Biochemist: The target is the ascorbate-specific PTS system EIIA component from Micrococcales: MVRLSDLISVPAIRLEVDAEDWRSAIQHTGALLADVGVAGPSYTQAMVDVVEEHGPYIVITPGFALAHARPDASVTATGLSFVRLAAPVRFGHASNDPVTIVMALTAQDPGAHQQALASLAQVLVSRPLHSVRTFCESSVSI

The starting binder is a nanobody, numbered sequentially along its chain: QVQLVESGGGLVQAEGSLRLSCLVSGDYAGFFEMGWYRQAPGKQREFVARINFLGSTDYADSVRGRFTISKDNSKKTLYLQMGSLQPEDTAVYYCRLLSFGDYWGQGTQVTVSS

In silico complex, binder last:
């Protein structure tokens, strides 16, 4: 069984994050990827740019966004970050707003990206609210 | 490098059914979200249905209950099962993929006769 805690390291987690808007929320997730050394600031900007260009399709289920972009030279490894927002933020999604959880995904190549999505889908499809709640409770305990 | 090819369009009588397919090929970076859109003559392209990598679906109100979107990851194919078709469903139907970019197919014509 793949658990969310198997995919995200503690240094890539931040709870009770204040974000004024969806851009700030994504920027927080990107900063965590930079803190753990898997992607640089240009990747964070690319994640913002994708939403500017294509809209908030990254809000994949009620309350939950998964930011991602095409890797650039600053991406050195596959990584995930996790942000729980202190207050809900609207991304502009017709059905799934407002958002309280924002994750970011980076991967160096298409195969690694597909594999990361598959792993995340296994965790989230069966019990998405339970998985997120359990993960947050475990992270706070540490 | 990603190509989307729709098939399965054609002429069908009102109240009939049709199944559209969209084959994804090329340097495929993973399936984040796919969807169907349609454009009738003289109208703007409109959303029909979408499905994401979690299997979550959404439908336009005009087709909810009549159309079903599904996917087969092993065949890299997206489907639209269209039932209870009406003349107002006549349009060119387009497949869309959002994955590192925004990709569209060439479209397939669906014509519903009375």
């Amino acid at each position: 069984m793949v658990r969310l805690s198997d995919l995200i390291s503690v240094p890539a987690i931040r709870l009770e994050v204040d974000a004024e808007d969806w851009r700030s929320a994504i920027q927080h997730t990107g900063a965590l990827l930079a803190d753990v050394g898997v992607a640089g600031p240009s990747y964070t900007q690319a994640m913002v740019d994708v939403v500017e260009e294509h809209g908030p399709y990254i809000v994949i289920t009620p309350g939950f966004a998964l930011a991602h972009a095409r890797p650039d030279a600053s991406v050195t490894a596959t990584g995930l970050s996790f942000v729980r927002l202190a207050a809900p933020v609207r991304f502009g999604h017709a059905s799934n707003d407002p958002v309280t959880i924002v994750m970011a995904l980076t991967a160096q190549d298409p195969g690694a990206h597909q594999q990361a999505l598959a792993s995340l889908a296994q965790v989230l499809v069966s019990r998405p609210l339970h998985s997120v709640r359990t993960f947050c409770e475990s992270s706070v305990s540490i | 490098q990603v190509q989307l090819v729709e098939s399965g369009g054609g002429l069908v009588q009102a109240e009939g059914s049709l199944r559209l397919s969209c084959l994804v090929s090329g340097d495929y970076a993973g399936f984040f979200e796919m969807g169907w859109y349609r454009q009738a003559p003289g109208k703007q392209r409109e959303f029909v249905a979408r499905i994401n990598f979690l299997g979550s679906t959404d439908y336009a109100d005009s087709v909810r209950g009549r159309f079903t979107i599904s996917k087969d990851n092993s065949k890299k194919t997206l489907y639209l099962q269209m039932g209870s078709l009406q003349p107002e469903d006549t349009a060119v139907y387009y497949c869309r993929l959002l994955s590192f970019g925004d990709y569209w197919g060439q479209g397939t014509q669906v014509t519903v006769s009375s």

All structures and binding outcomes here are computed predictions rather than measurements.

Is the nanobody variant with E33G, L54W, F100Y and D102N predicted to bind less well than the starting design, our reference?

Structural biologist: Yes, much weaker binding is predicted. In the reference, binder Leu54 rests against the target's hydrophobic Ile60, Ala121 and Leu124, while binder Phe100 lies along the target loop from His68 to Pro71. Larger rings might crowd these sites, but the variant cannot be placed reliably, and no single mutation can be blamed.

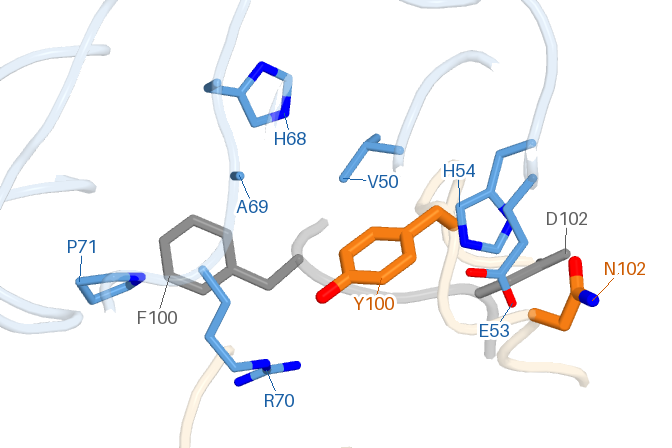
F100Y and D102N overlaid on the reference pose near target His54, His68 and Arg70, with old side chains gray, new ones orange and target residues blue. Here and below, any dashes link polar atoms that lie close in one sampled model; only those that persist from model to model count as bonds in the text.

Biochemist: Do G30R and G101R make the nanobody a weaker binder in the prediction?

Structural biologist: Yes, it is predicted to be far weaker. Binder Gly30 only grazes target Gln114, and binder Gly101 grazes target His54 and Arg70. Arginines could restrict the loops or bring unwelcome positive charge near that Arg70, though no dependable pose emerges to show it.

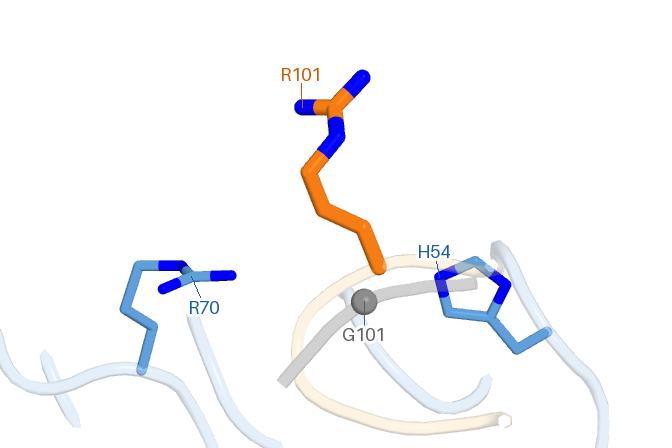
G101R superimposed on the reference pose beside target His54 and Arg70.

Biochemist: Summarise the binding consequence of F31W.

Structural biologist: Reduced predicted binding. Phenylalanine and tryptophan alike only brush target Leu117 from this CDR1 position. Elsewhere, binder Tyr103 loses its hydrogen bond to target Arg70, so the larger ring may act indirectly.

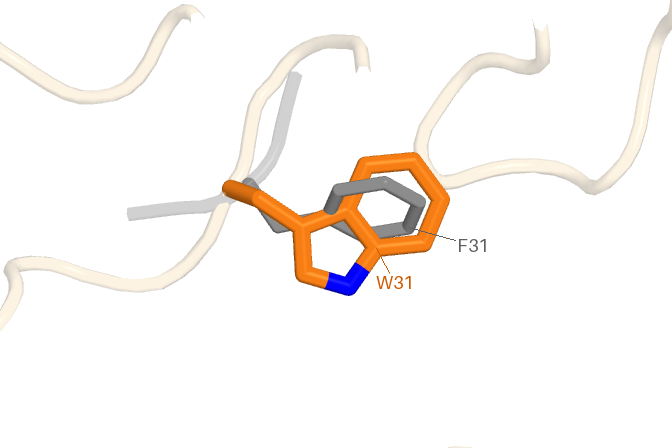
F31W, with no target residue close enough to draw.

Biochemist: Would F31I with F100Y be expected to bind less well than the reference?

Structural biologist: Yes, weaker binding is expected. Binder Ile31 stays peripheral. In CDR3, Tyr100 still meets target Arg70, Pro71 and His113, but gives up phenylalanine's contacts with target His68 and Ala69 and its backbone hydrogen bond to Arg70. A new bond from the binder's Ser99 backbone to target His68 apparently cannot compensate.

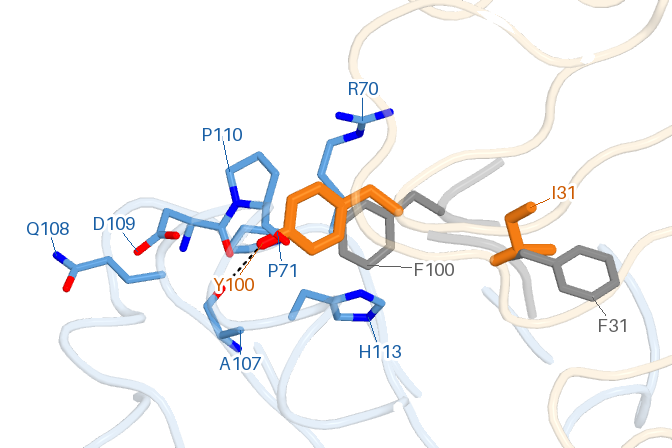
F100Y and F31I, with target Arg70, Pro71, Pro110 and His113.

Biochemist: Do A29S, L54W, L98E and F100Y together weaken modelled binding?

Structural biologist: Yes, predicted binding falls sharply, with no trustworthy pose. Binder Leu98 originally sits against target His54 and Tyr57, and partly burying a charged glutamate there could be costly. The other mutations also alter contact residues, so the cause remains open.

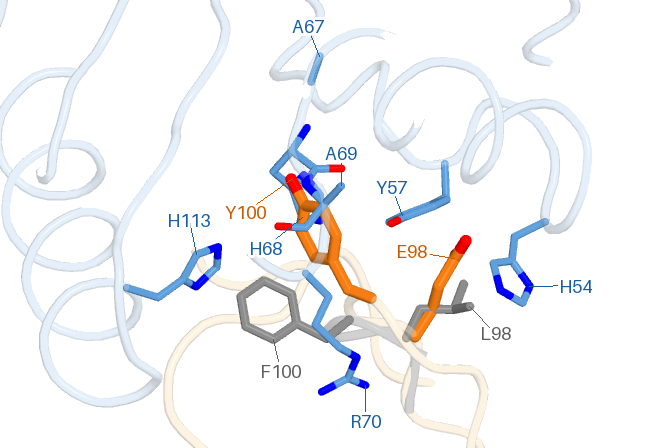
F100Y and L98E laid onto the reference pose near target His54, Tyr57, His68 and Arg70.

Biochemist: What is the binding consequence of F31H?

Structural biologist: Binding is predicted to fall. Histidine, like phenylalanine, hardly reaches target Leu117. The binder's backbone gains a hydrogen bond from Ser99 to target His68 and loses the one from Phe100 to target Arg70. Binder Phe31 may therefore matter by supporting the nanobody's own loops.

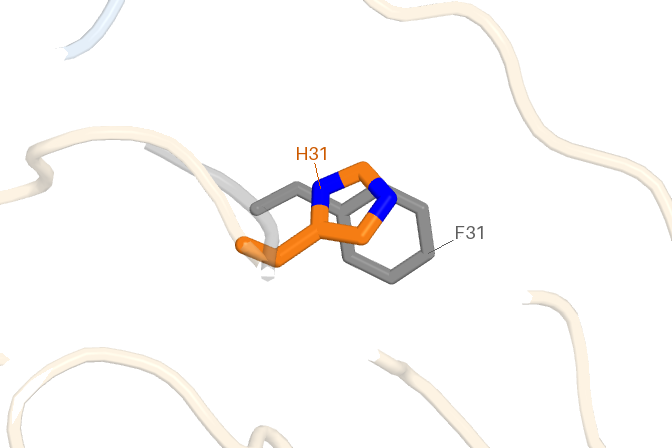
F31H, with no target residue near enough to show.

Biochemist: Is the G30E variant predicted to bind less well than the reference?

Structural biologist: No, comparable binding is predicted. Glutamate lies against target Gln114 and Leu117, where glycine offered little. However, binder Ala29 and Phe100 lose their backbone hydrogen bonds to target His113 and Arg70, respectively. Gains and losses may cancel, and the mutation is not kept.

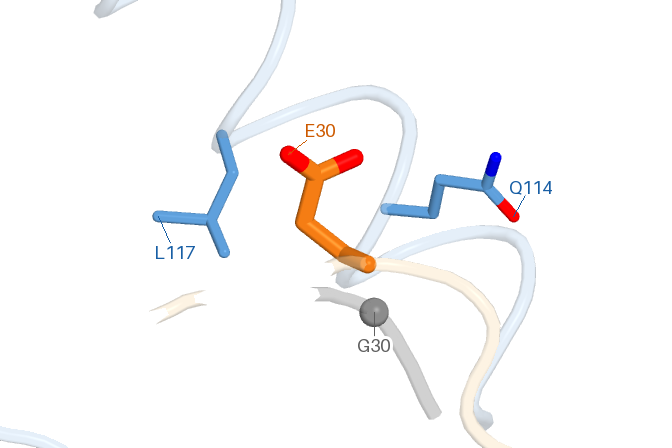
G30E beside target Gln114 and Leu117.

Biochemist: Are G30D, F32Y, F53I and G101L expected to make a weaker binder?

Structural biologist: No, predicted binding is about the same. Binder Tyr32 keeps phenylalanine's place among target Tyr57, Ile58, Ile60, Leu66, His68 and Leu117, adding a hydrogen bond to the Leu66 backbone. Binder Asp30 bonds to target His113. Against that, the binder's smaller Ile53 loses target Ile60 and Leu66, and hydrogen bonds from binder Ala29, Phe100 and Tyr103 disappear. This looks like another even trade, and the reference stays.

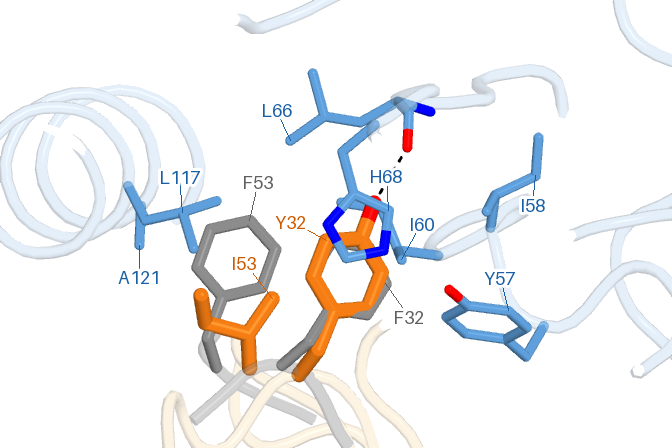
F32Y and F53I among target Tyr57, Ile60, Leu66, His68 and Leu117.

Biochemist: Summarise the effect of L54I, S56R, L98I and D102S.

Structural biologist: Enhanced predicted binding, making this the new reference. In CDR2, Ser56 only skimmed target Ile60, whereas the long Arg56 reaches target Thr61 and Pro62. Binder Ile54 keeps leucine's hydrophobic partners. Binder Ile98 retains target Tyr57, but both it and Ser102 ease away from target His54, and binder Phe100 loses its backbone bond to target Arg70. The wider CDR2 contact could explain the gain, though no mutation is isolated.

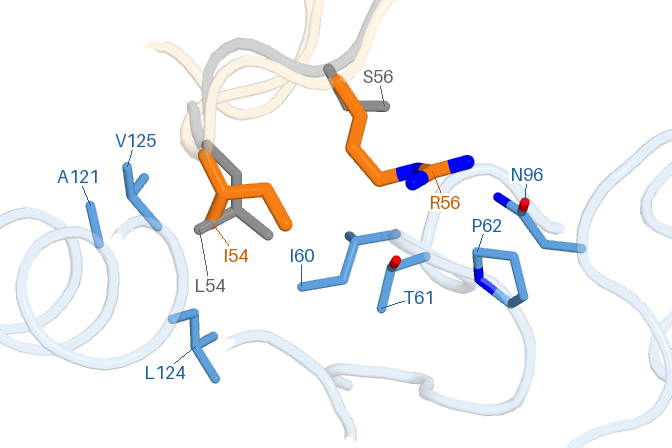
L54I and S56R with target Ile60, Thr61, Pro62, Ala121 and Leu124.

Biochemist: Would A29G with F100Q be expected to bind less well than this reference?

Structural biologist: No, better binding is expected, and both carry forward. Binder Gly29 gives up alanine's packing on target Pro110 and His113, but keeps the hydrogen bond to His113 and adds a backbone-to-backbone bond with target Gln114. Binder Gln100 loses some of the ring's packing but bonds to the backbones of target Arg70 and Ala107. Among other gains, binder Phe53 reaches target Leu120 and binder Arg96 bonds to target His54. A closer backbone fit may be responsible, though the mutations' contributions cannot be separated.

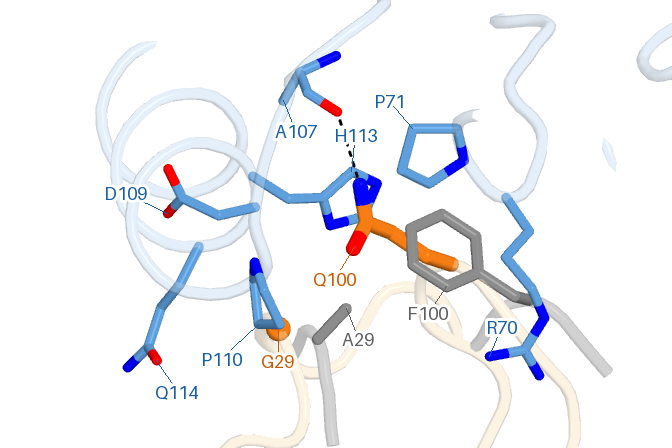
F100Q and A29G with target Arg70, Ala107, Pro110, His113 and Gln114.

Biochemist: Does G30Q make it a weaker binder as modelled?

Structural biologist: Yes, it is predicted to be much weaker. Glutamine, like glycine, makes only glancing contact around target Gln114, but the nanobody shifts. Binder Phe31 moves onto target Tyr57, Ile60 and His68, while binder Gly29 loses its hydrogen bonds and binder Asp27 leaves target Pro110. Acidic residues were tolerated at position 30 earlier, so the problem may be specific to glutamine or to this reference's loop fit.

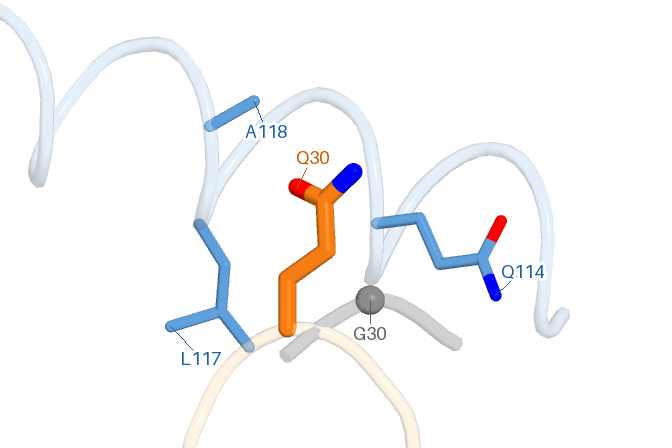
G30Q near target Gln114, Leu117 and Ala118.

Biochemist: Summarise what D27T and S102N do to binding.

Structural biologist: They reduce predicted binding. Binder Thr27 meets target Pro110 as aspartate did, and binder Asn102 touches target His54 more than serine did. Yet binder Gly29 loses its bonds to target His113 and Gln114. The neighbouring Gly30 takes over the His113 bond, suggesting that CDR1 sits less favourably.

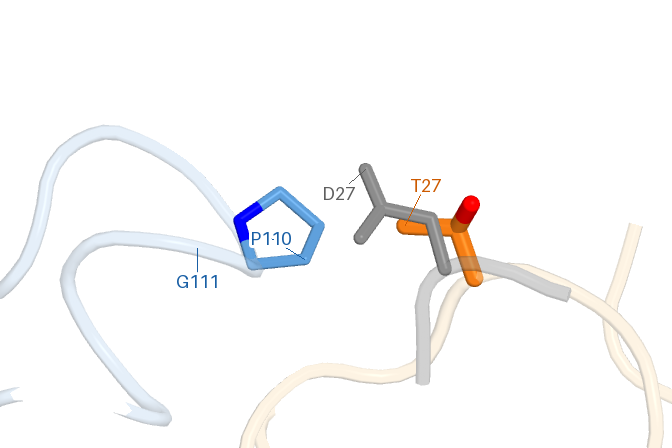
D27T beside target Pro110 and Gly111.

Biochemist: Is weaker binding expected from G29S?

Structural biologist: Yes, weaker binding is predicted. Serine touches target Pro110 and keeps the bond to target His113, but loses the backbone pairing with target Gln114. Binder Gln100 likewise loses its pairing with target Arg70. This single mutation supports glycine at position 29, probably because having no side chain permits a close approach.

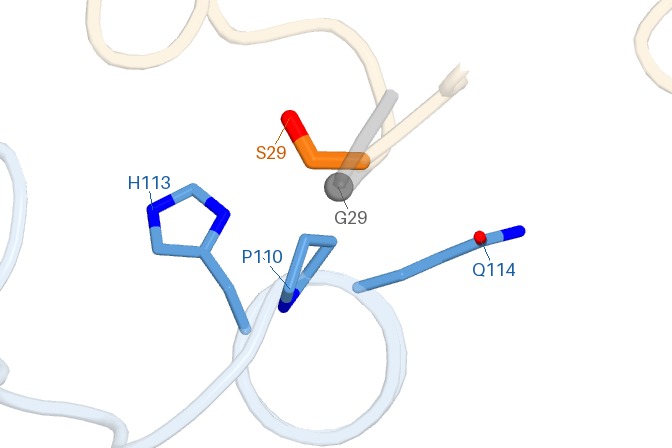
G29S with target Pro110, His113 and Gln114.

Biochemist: Is Q100L predicted to make the nanobody a weaker binder?

Structural biologist: No, a stronger one in the prediction, and it becomes the reference. Leucine gives up glutamine's bond to target Ala107 and contact with target Pro71, settling against target Pro110 and His113 while its backbone still bonds to target Arg70. Nonpolar contact with those rings plausibly outweighs the losses, which include binder Ser99's bond to target His68.

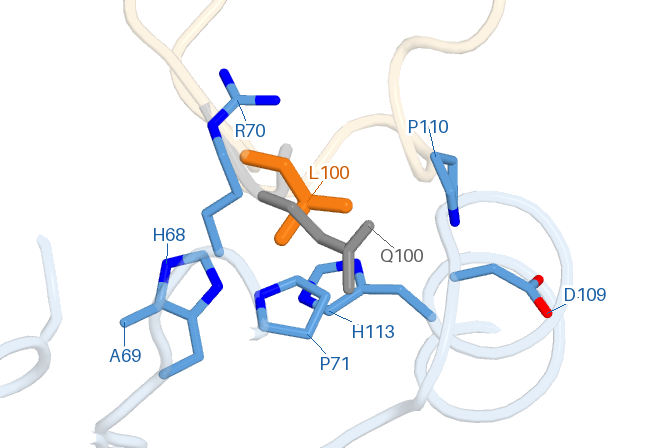
Q100L among target Arg70, Pro71, Pro110 and His113.

Biochemist: What is the consequence of G29S, F31Y, I54L and I98L?

Structural biologist: Greatly reduced predicted binding. Binder Ser29 touches target Pro110 but lacks glycine's hydrogen bonds, and binder Leu54 trades target Thr61 and Leu124 for Ala121. Binder Leu98 regains target His54, while binder Tyr31 stays peripheral and Tyr103 loses its bond to target Arg70. Serine probably contributes, since it was unfavourable alone.

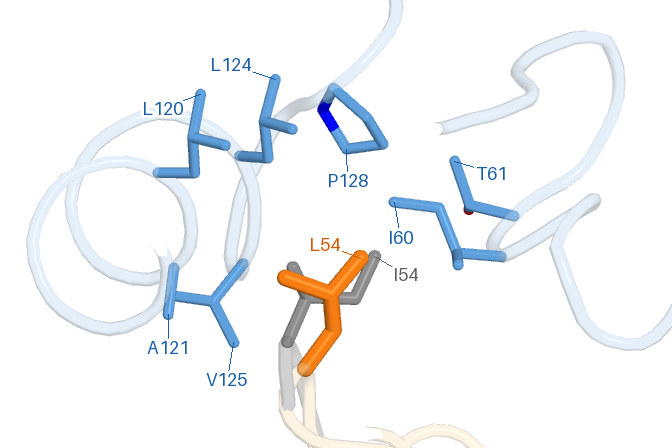
I54L near target Ile60, Thr61, Ala121 and Leu124.

Biochemist: Would the variant with Y28F, G29S, I54L and R56A be expected to bind less well than the reference?

Structural biologist: Yes, far weaker binding is expected. Binder Ala56 cannot reach arginine's partners, target Thr61 and Pro62. Binder Ser29 again lacks the bond to target Gln114, and binder Tyr103 loses its bond to target Arg70. The binder's Phe28 stays marginal and its Leu54 keeps hydrophobic contacts, so I suspect positions 29 and 56, without being able to divide the blame.

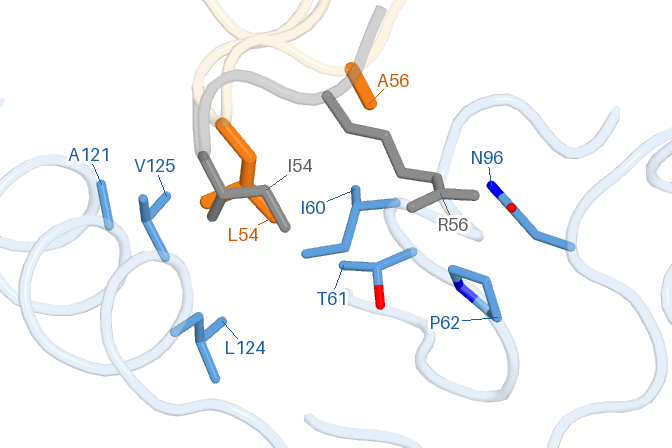
I54L and R56A with target Ile60, Thr61, Pro62, Leu124 and Val125.

Biochemist: Do G30Q, E33I, F53Y and I54V weaken computed binding?

Structural biologist: Yes, the predicted loss is large, and there is no reliable pose to explain it. G30Q was already damaging alone. Binder Tyr53 might also push a hydroxyl into phenylalanine's hydrophobic site on target Ile60, Leu66, Leu117 and Ala121, while valine shortens the side chain at binder position 54.

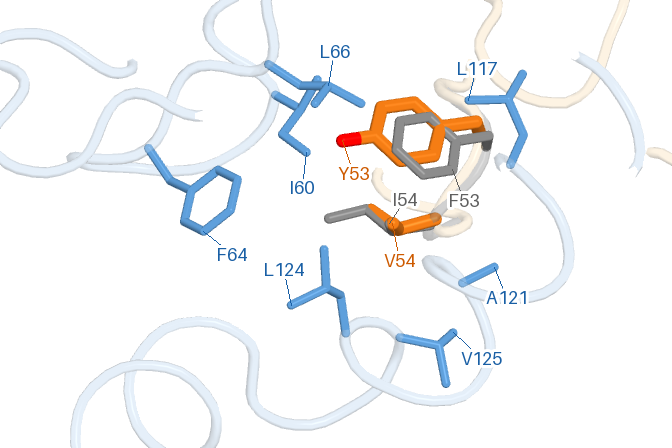
F53Y and I54V overlaid on the reference pose near target Ile60, Leu66, Leu117 and Leu124.

Biochemist: Which design is best overall?

Structural biologist: The one carrying A29G, L54I, S56R, L98I, F100L and D102S, which is predicted to bind far better than the start and has a confidently modelled interface: QVQLVESGGGLVQAEGSLRLSCLVSGDYGGFFEMGWYRQAPGKQREFVARINFIGRTDYADSVRGRFTISKDNSKKTLYLQMGSLQPEDTAVYYCRLISLGSYWGQGTQVTVSS

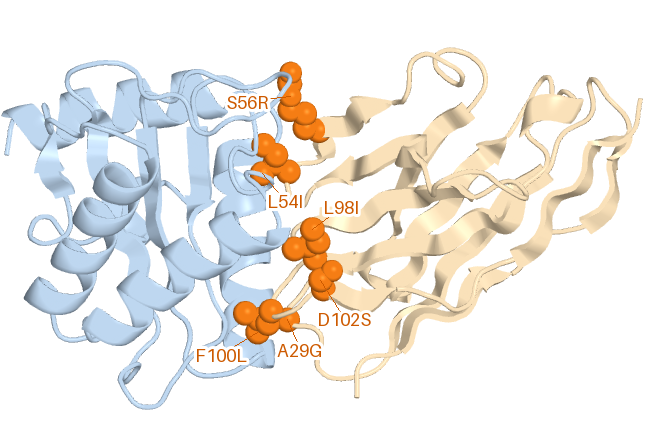
The final complex, with the target pale blue, the binder pale orange and side chains that differ from the start as orange spheres.

Biochemist: What does this target want from a binder?

Structural biologist: The predictions favour a hydrophobic centre, with binder Phe32, Phe53 and Ile54 covering the target surface around Ile60, Leu66, Leu117 and Leu124, and binder Ile98 against target Tyr57. Single mutations support glycine at binder position 29, bonding through its backbone to target His113 and Gln114, and leucine over glutamine at position 100, against target Pro110 and His113.

Around these, the favoured design bonds binder Asn52 to the target's Ile60 backbone and binder Tyr103 to target Arg70, and lays the binder's long Arg56 across target Thr61 and Pro62. Binder Ile54, Arg56, Ile98 and Ser102 are supported only as a group.

The predictions argue against serine at binder position 29, glutamine at 30, and replacing Phe31 despite its slight contact. Tryptophan at 54 and tyrosine at 100 also warrant caution, though they appear only in combinations. Extra contact seems to offer little when it costs the backbone hydrogen bonds that seat CDR1.